Student: Which surface of the target does this minibinder cover? The target is a DUF2007 domain-containing protein from the Bacteroidota/Chlorobiota group: MSENESDGSVQDDEIIVIKTYYDEVYADIDVGHLKSHNIQAFVSIDDPAIVSLQRSAKLLIRKVDKQRAMKVLAEMH

The 69-residue starting binder is: SISEARMERIAESMYEPLRAIKGFDPGLREALKNKILKIYIRRYAGSEADARMIKRYHDRVFDEVMAEN

Co-folded model of the target and the binder:
């Protein structure tokens, strides 16, 4: 089966959650780690209407970067 | 406005995230430091005076973190 055709067009562009956080500040720090290694990363805030509380967050990456991202995040912890 | 006792508790919570960025390259570290500050201001400041107080403590905690062995 051709992995390049599937992974290079649809599945490789798939966005996955690689880590969840109780405090959004730690998601932003991990985005910094991933960006320093040329990995695209985004933060999704679970409830943006809650302004004055610690907000939980999800770290989102491209699926193709999963193994690289896991290695970077493990080294920074 | 933020009481002194509450501000001290807020500042105490700043050590962990500011320690986490200590080892980054200076440019990235400065960007993350500022983003952490903006989050703390959004979270806790009810006035410009509150924001200035948060910034003062944030910068002091950062300087302490950078001076640690």
């Amino acid at each position: 089966m051709s992995e390049n055709e599937s992974d290079g067009s649809v599945q490789d562009d798939e966005i996955i959650v690689i880590k969840t956080y109780y405090d959004e500040v730690y998601a932003d720090i991990d985005v910094g780690h991933l960006k320093s290694h040329n990995i695209q990363a985004f933060v999704s805030i679970d409830d943006p209407a809650i302004v004055s509380l610690q907000r939980s967050a999800k770290l989102l990456i491209r699926k193709v970067d999963k193994q690289r991202a896991m290695k970077v995040l493990a080294e920074m912890h | 406005s933020i009481s002194e006792a509450r501000m001290e508790r807020i500042a105490e919570s700043m050590y962990e995230p500011l320690r986490a960025i200590k080892g980054f390259d200076p440019g990235l570290r400065e960007a993350l430091k500022n983003k952490i500050l903006k989050i703390y201001i959004r979270r806790y400041a009810g006035s410009e005076a509150d924001a200035r107080m948060i910034k003062r403590y944030h910068d002091r905690v950062f300087d302490e973190v950078m001076a640690e062995n």

Tutor: The site centres on a target helix bearing hydrophobic Val25, Tyr26 and Ile29, with acidic Asp23, Glu24 and Asp28 alongside and a loop from Val51 to Arg55 nearby. The structures here are computed, so every effect on binding is a prediction, not a measurement. The starting binder has no reliable placement on the target.

Student: What does Arg43Phe do in the binder's second helix?

Tutor: It ranks worse than the start. An aromatic ring replaces a positive charge, but neither version docks reliably, so contacts cannot say why.

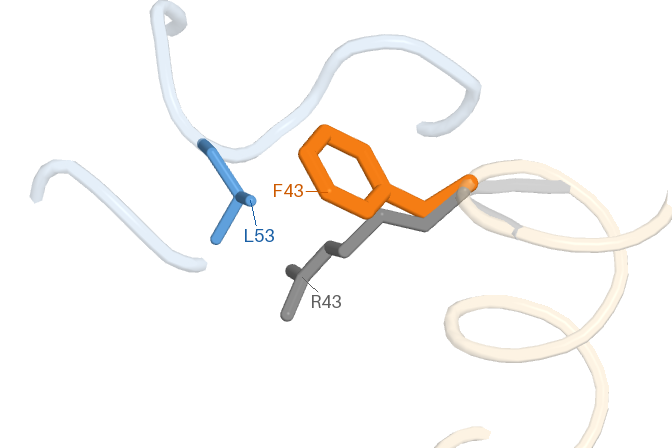
Arg43Phe, with the old binder laid onto the new pose, the old side chain gray, the new one orange and target Leu53 blue. Dashes in these pictures mark polar contacts in a single prediction; the description keeps to bonds found in a majority of the models.

Student: And Glu16Asp + Leu32Phe + Arg43Leu?

Tutor: This is a poorer predicted binder. It shortens an acid in the first helix, and enlarges a hydrophobic residue and removes a charge in the second. Their effects cannot be separated.

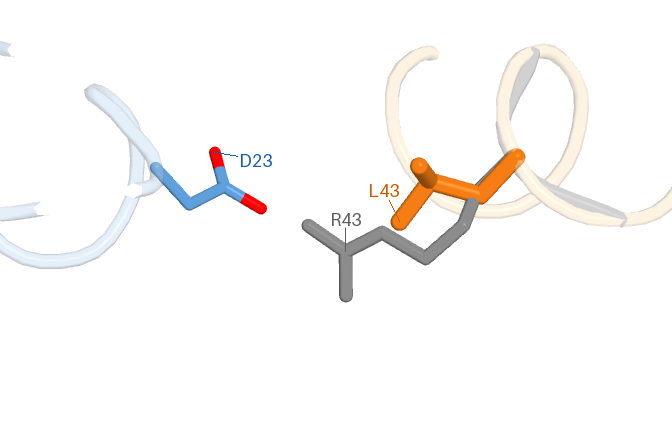
Arg43Leu near target Asp23, with the old binder laid onto the new pose.

Student: What about Pro17Gly in the first helix?

Tutor: It is predicted to impair binding. Glycine frees a backbone that proline restrains, though without a dependable pose that explanation is a guess.

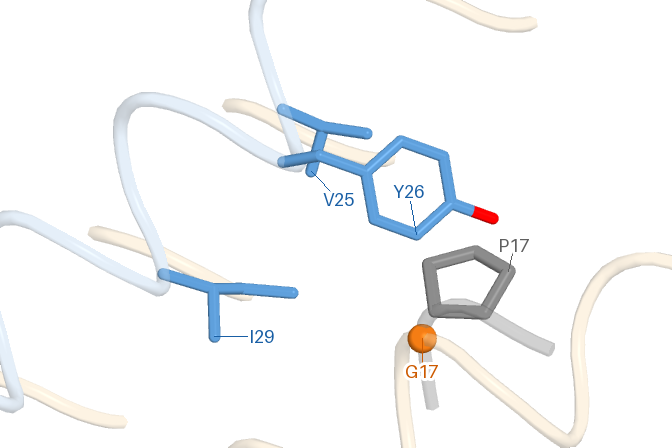
Pro17Gly with target Val25, Tyr26 and Ile29.

Student: How does Arg42Phe fare?

Tutor: It is a predicted loss. The second helix trades a flexible, charged side chain for a nonpolar ring, and the binder's placement stays uncertain.

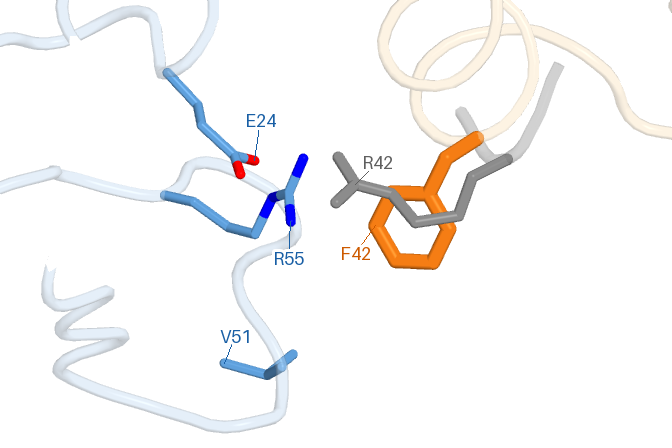
Arg42Phe with target Glu24, Val51 and Arg55.

Student: And Ile36Val, in the same helix?

Tutor: The variant ranks worse. Valine keeps the branching but is a carbon shorter, so it may offer less surface to bury. No trustworthy contacts confirm that.

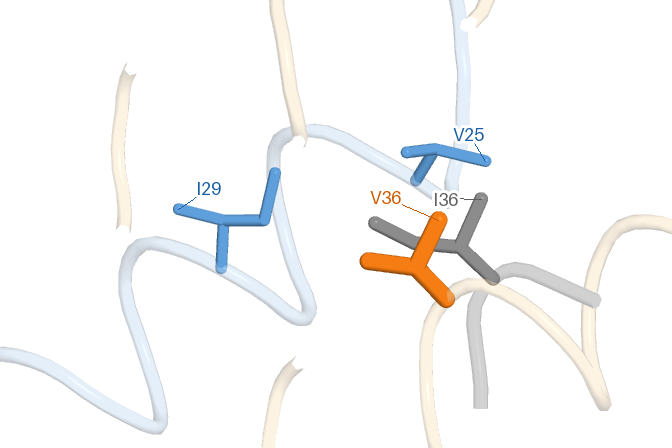
Ile36Val with target Val25 and Ile29.

Student: What happens with Ala20Pro + Leu28Ile + Ile36Arg?

Tutor: They are predicted to impair binding, so the start remains the working design. Proline could disturb the first helix, while the second gets altered branching and a charge at a hydrophobic position. The pose is too uncertain to identify a cause.

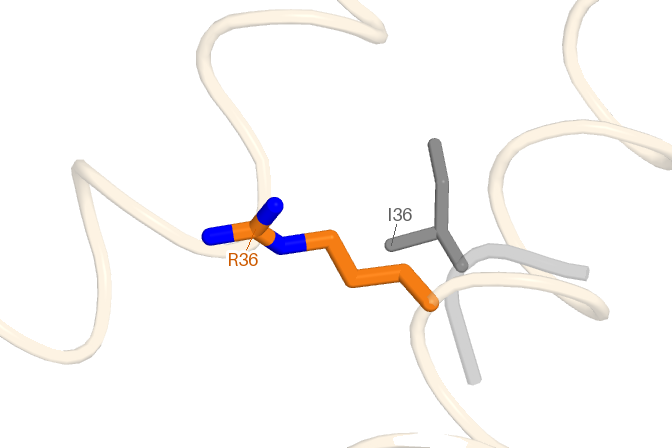
Ile36Arg, with the old binder laid onto the new pose and no target residue close enough to draw.

Student: What about Gly23Asn + His58Tyr?

Tutor: The modelled interface improves greatly, and this becomes the working design. The binder now has a credible pose, yet neither its loop residue Asn23 nor Tyr58 in its third helix consistently touches the target. They may stabilize the binder's own shape, but neither can be credited alone.

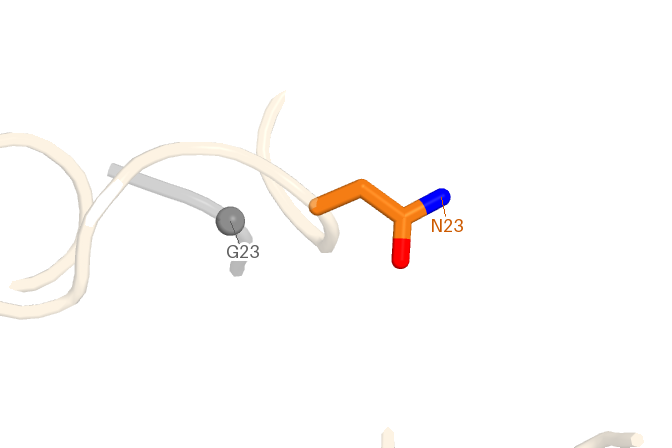
Gly23Asn, with no target residue close enough to draw.

Student: What does Ala31Phe do on that background?

Tutor: The modelled interface deteriorates. This second-helix position makes no lasting target contact with either side chain, but packing shifts elsewhere. Binder Phe24 and Leu32 lose target Ile29, and Phe24 also leaves target Met76. Binder Ala20, Phe24 and Arg42 pick up target Ile29, Gly32 and Arg55, respectively. The added bulk may nudge the binder into a poorer fit.

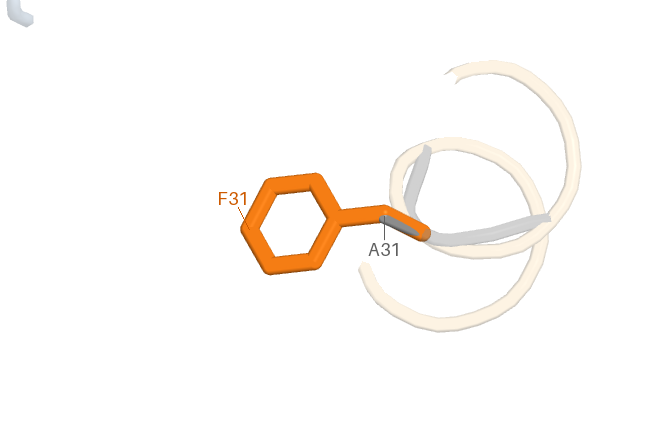
Ala31Phe, with the old binder laid onto the new pose and no target residue within drawing range.

Student: And Glu16Asp + Ala20Lys + Glu48Leu?

Tutor: That is a predicted gain, and all three mutations carry forward. In the first helix, Ala20 only grazes target Ile29, whereas Lys20 lies against target Tyr26, plausibly because its long carbon chain suits the ring. Binder Asp16 keeps glutamate's hydrogen bond and packing with that tyrosine. Position 48, in the third helix, has no persistent target contact either way. The new packing is a reasonable explanation, but is not isolated.

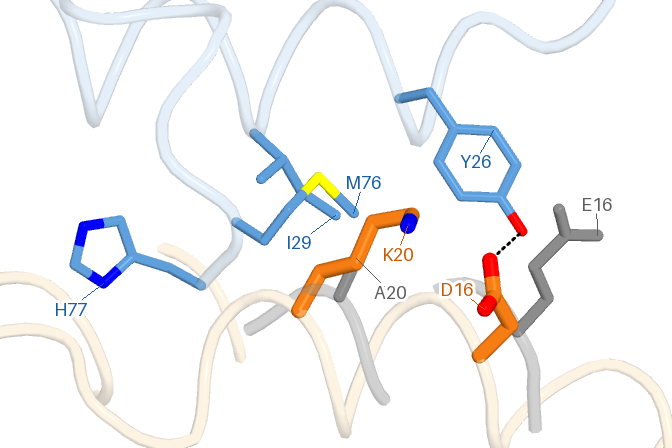
Glu16Asp + Ala20Lys with target Tyr26, Ile29, Met76 and His77.

Student: How about Pro17Phe + Ile36Leu + Arg42Ser?

Tutor: The result is a large predicted loss, with no reliable pose. In the working design, Pro17 rests on target Val25 and Tyr26, Ile36 meets target Val25 and Ile29, and Arg42 forms a salt bridge with target Glu24, despite the like charge of target Arg55 nearby. Reshaping the hydrophobic pair may spoil their fit, and serine cannot supply the salt bridge.

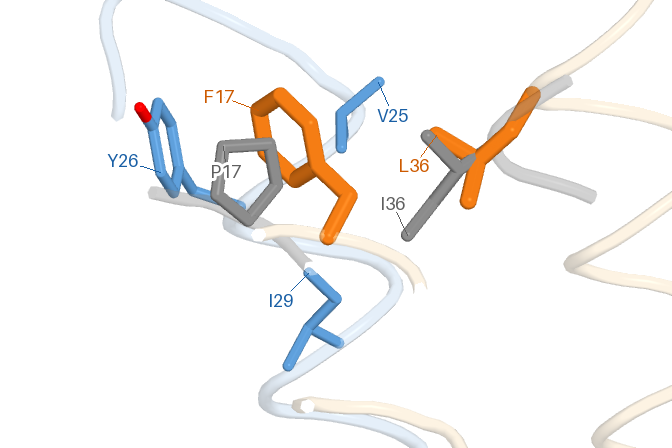
Pro17Phe + Ile36Leu with target Val25, Tyr26 and Ile29.

Student: What comes of Phe24Leu + Asn34Pro?

Tutor: It ranks far worse and no longer docks convincingly. Beforehand, Phe24 in the binder's loop covers target Ile29 and His33, while binder Asn34 has no stable target partner. Losing the ring could matter, as could putting proline, which lacks a backbone hydrogen-bond donor, inside the second helix.

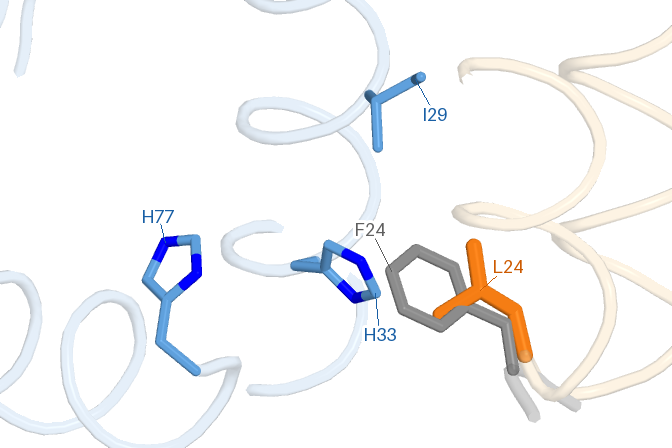
Phe24Leu with target Ile29, His33 and His77.

Student: And Ile21Gln + Arg42Tyr?

Tutor: This is a far poorer predicted binder, with uncertain placement. Ile21 in the first helix sits against target Ile29, where polar glutamine is probably a poor match. Tyrosine also removes the charge that pairs with target Glu24. Either or both could be responsible.

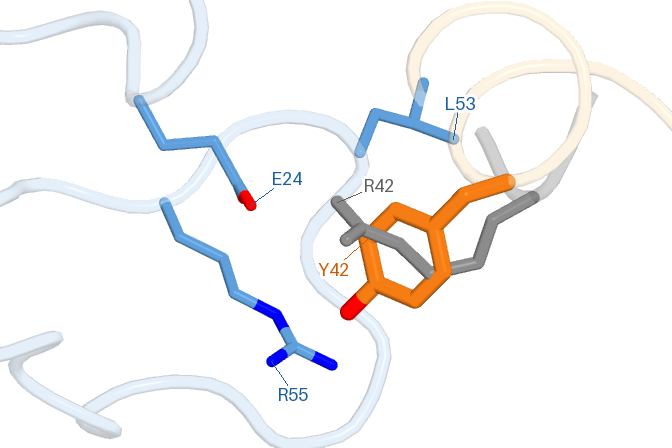
Arg42Tyr with target Glu24, Leu53 and Arg55, the variant laid onto the earlier design's pose.

Student: What about Phe24Leu + Tyr44Phe?

Tutor: The ranking is essentially unchanged, and the working design stays. Binder Leu24 keeps target His33, but it and binder Leu32 lose target Ile29. Meanwhile binder Lys20 gains a backbone hydrogen bond with His33, and binder Arg42 packs against target Arg55. Position 44 in the second helix makes no regular target contact either way. Since leucine is tolerated here, proline looks the likelier culprit in Phe24Leu + Asn34Pro.

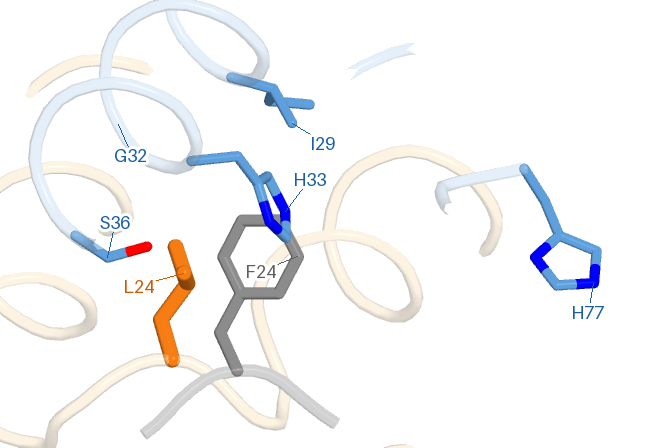
Phe24Leu with target Ile29, Gly32, His33, Ser36 and His77.

Student: What does Lys20Arg do?

Tutor: It is predicted to improve binding and joins the working design. Both side chains lie against target Tyr26, so the contacts alone do not explain the gain. Arginine's flat, charged tip may suit the aromatic ring better.

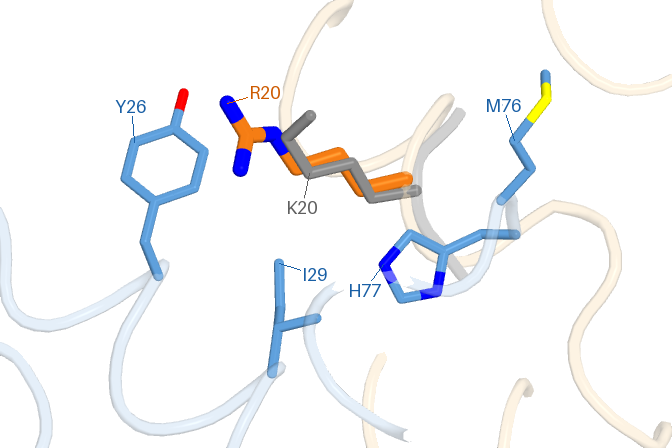
Lys20Arg with target Tyr26, Ile29, Met76 and His77.

Student: And Asp16Glu + Val61Ala?

Tutor: The modelled interface deteriorates sharply. Binder Glu16 retains the hydrogen bond and packing with target Tyr26, and binder Ile39 gains contact with target Asp28, so contacts offer little explanation. Position 61 in the third helix does not steadily meet the target before or after. Alanine there might weaken the binder's internal packing, though the longer acid could also contribute.

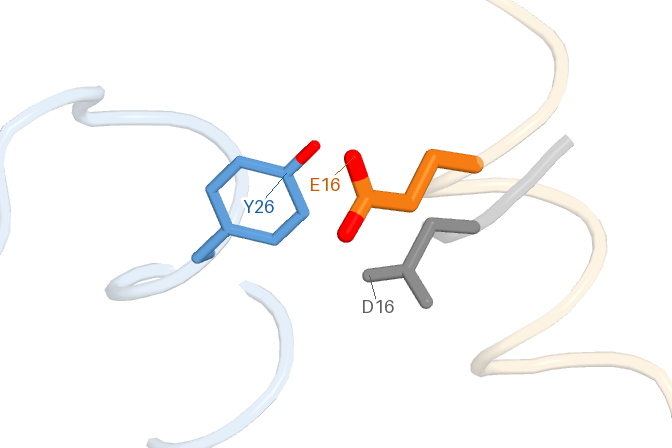
Asp16Glu with target Tyr26.

Student: How does Pro17Lys + Arg20Trp + Leu28His fare?

Tutor: It ranks far worse, and the pose becomes unreliable. The working design has Pro17 on target Val25 and Tyr26, Arg20 on that same tyrosine, and second-helix Leu28 on target Gly32. Adding charge, bulk and polarity at these respective positions may disrupt their close fit.

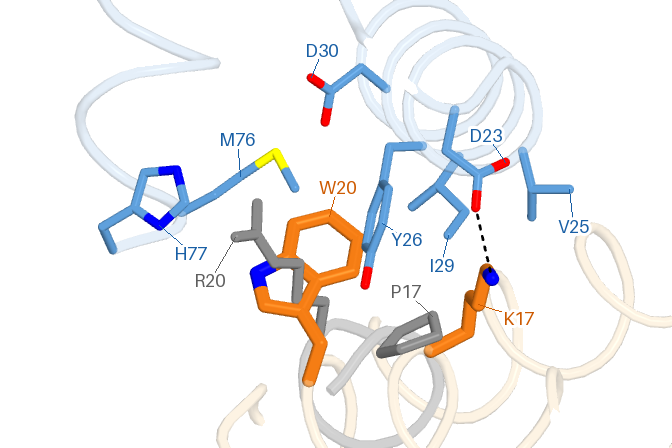
Pro17Lys + Arg20Trp with target residues including Val25, Tyr26 and Ile29.

Student: Which design is best overall, then?

Tutor: The one carrying Glu16Asp + Ala20Arg + Gly23Asn + Glu48Leu + His58Tyr. It ranks far better than the start and has a confidently predicted interface: SISEARMERIAESMYDPLRRIKNFDPGLREALKNKILKIYIRRYAGSLADARMIKRYYDRVFDEVMAEN

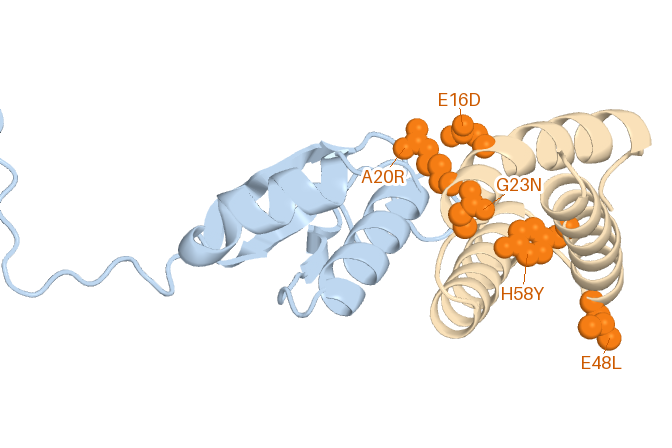
The final complex, with the target pale blue, the binder pale orange and side chains that differ from the start as orange spheres.

Student: What does this target want from a binder?

Tutor: The predictions favor a hydrophobic face over target Val25 and Ile29, supplied by binder Pro17, Ile21, Phe24, Leu32, Ile36 and Ile39, with Leu28 over target Gly32. Target Tyr26 takes a hydrogen-bonding acid at binder position 16 and a long positive side chain at 20, where arginine over lysine is the only gain traced to a single mutation.

Around that patch, binder Lys35, Arg42 and Arg43 form salt bridges with target Asp28, Glu24 and Asp23, respectively. Those arginines also reach the target loop around Val51 and Leu53, while binder Asn23 and Phe24 touch target His77.

The predictions also favor keeping binder Asn23 and Tyr58 together. They argue against replacing Pro17, shrinking Ile36, swapping Arg42 or Arg43 for uncharged residues, or putting phenylalanine at binder position 31. More tentatively, because those mutations come in groups, they disfavor polar residues on the hydrophobic face, proline within the second helix and trimming binder Val61.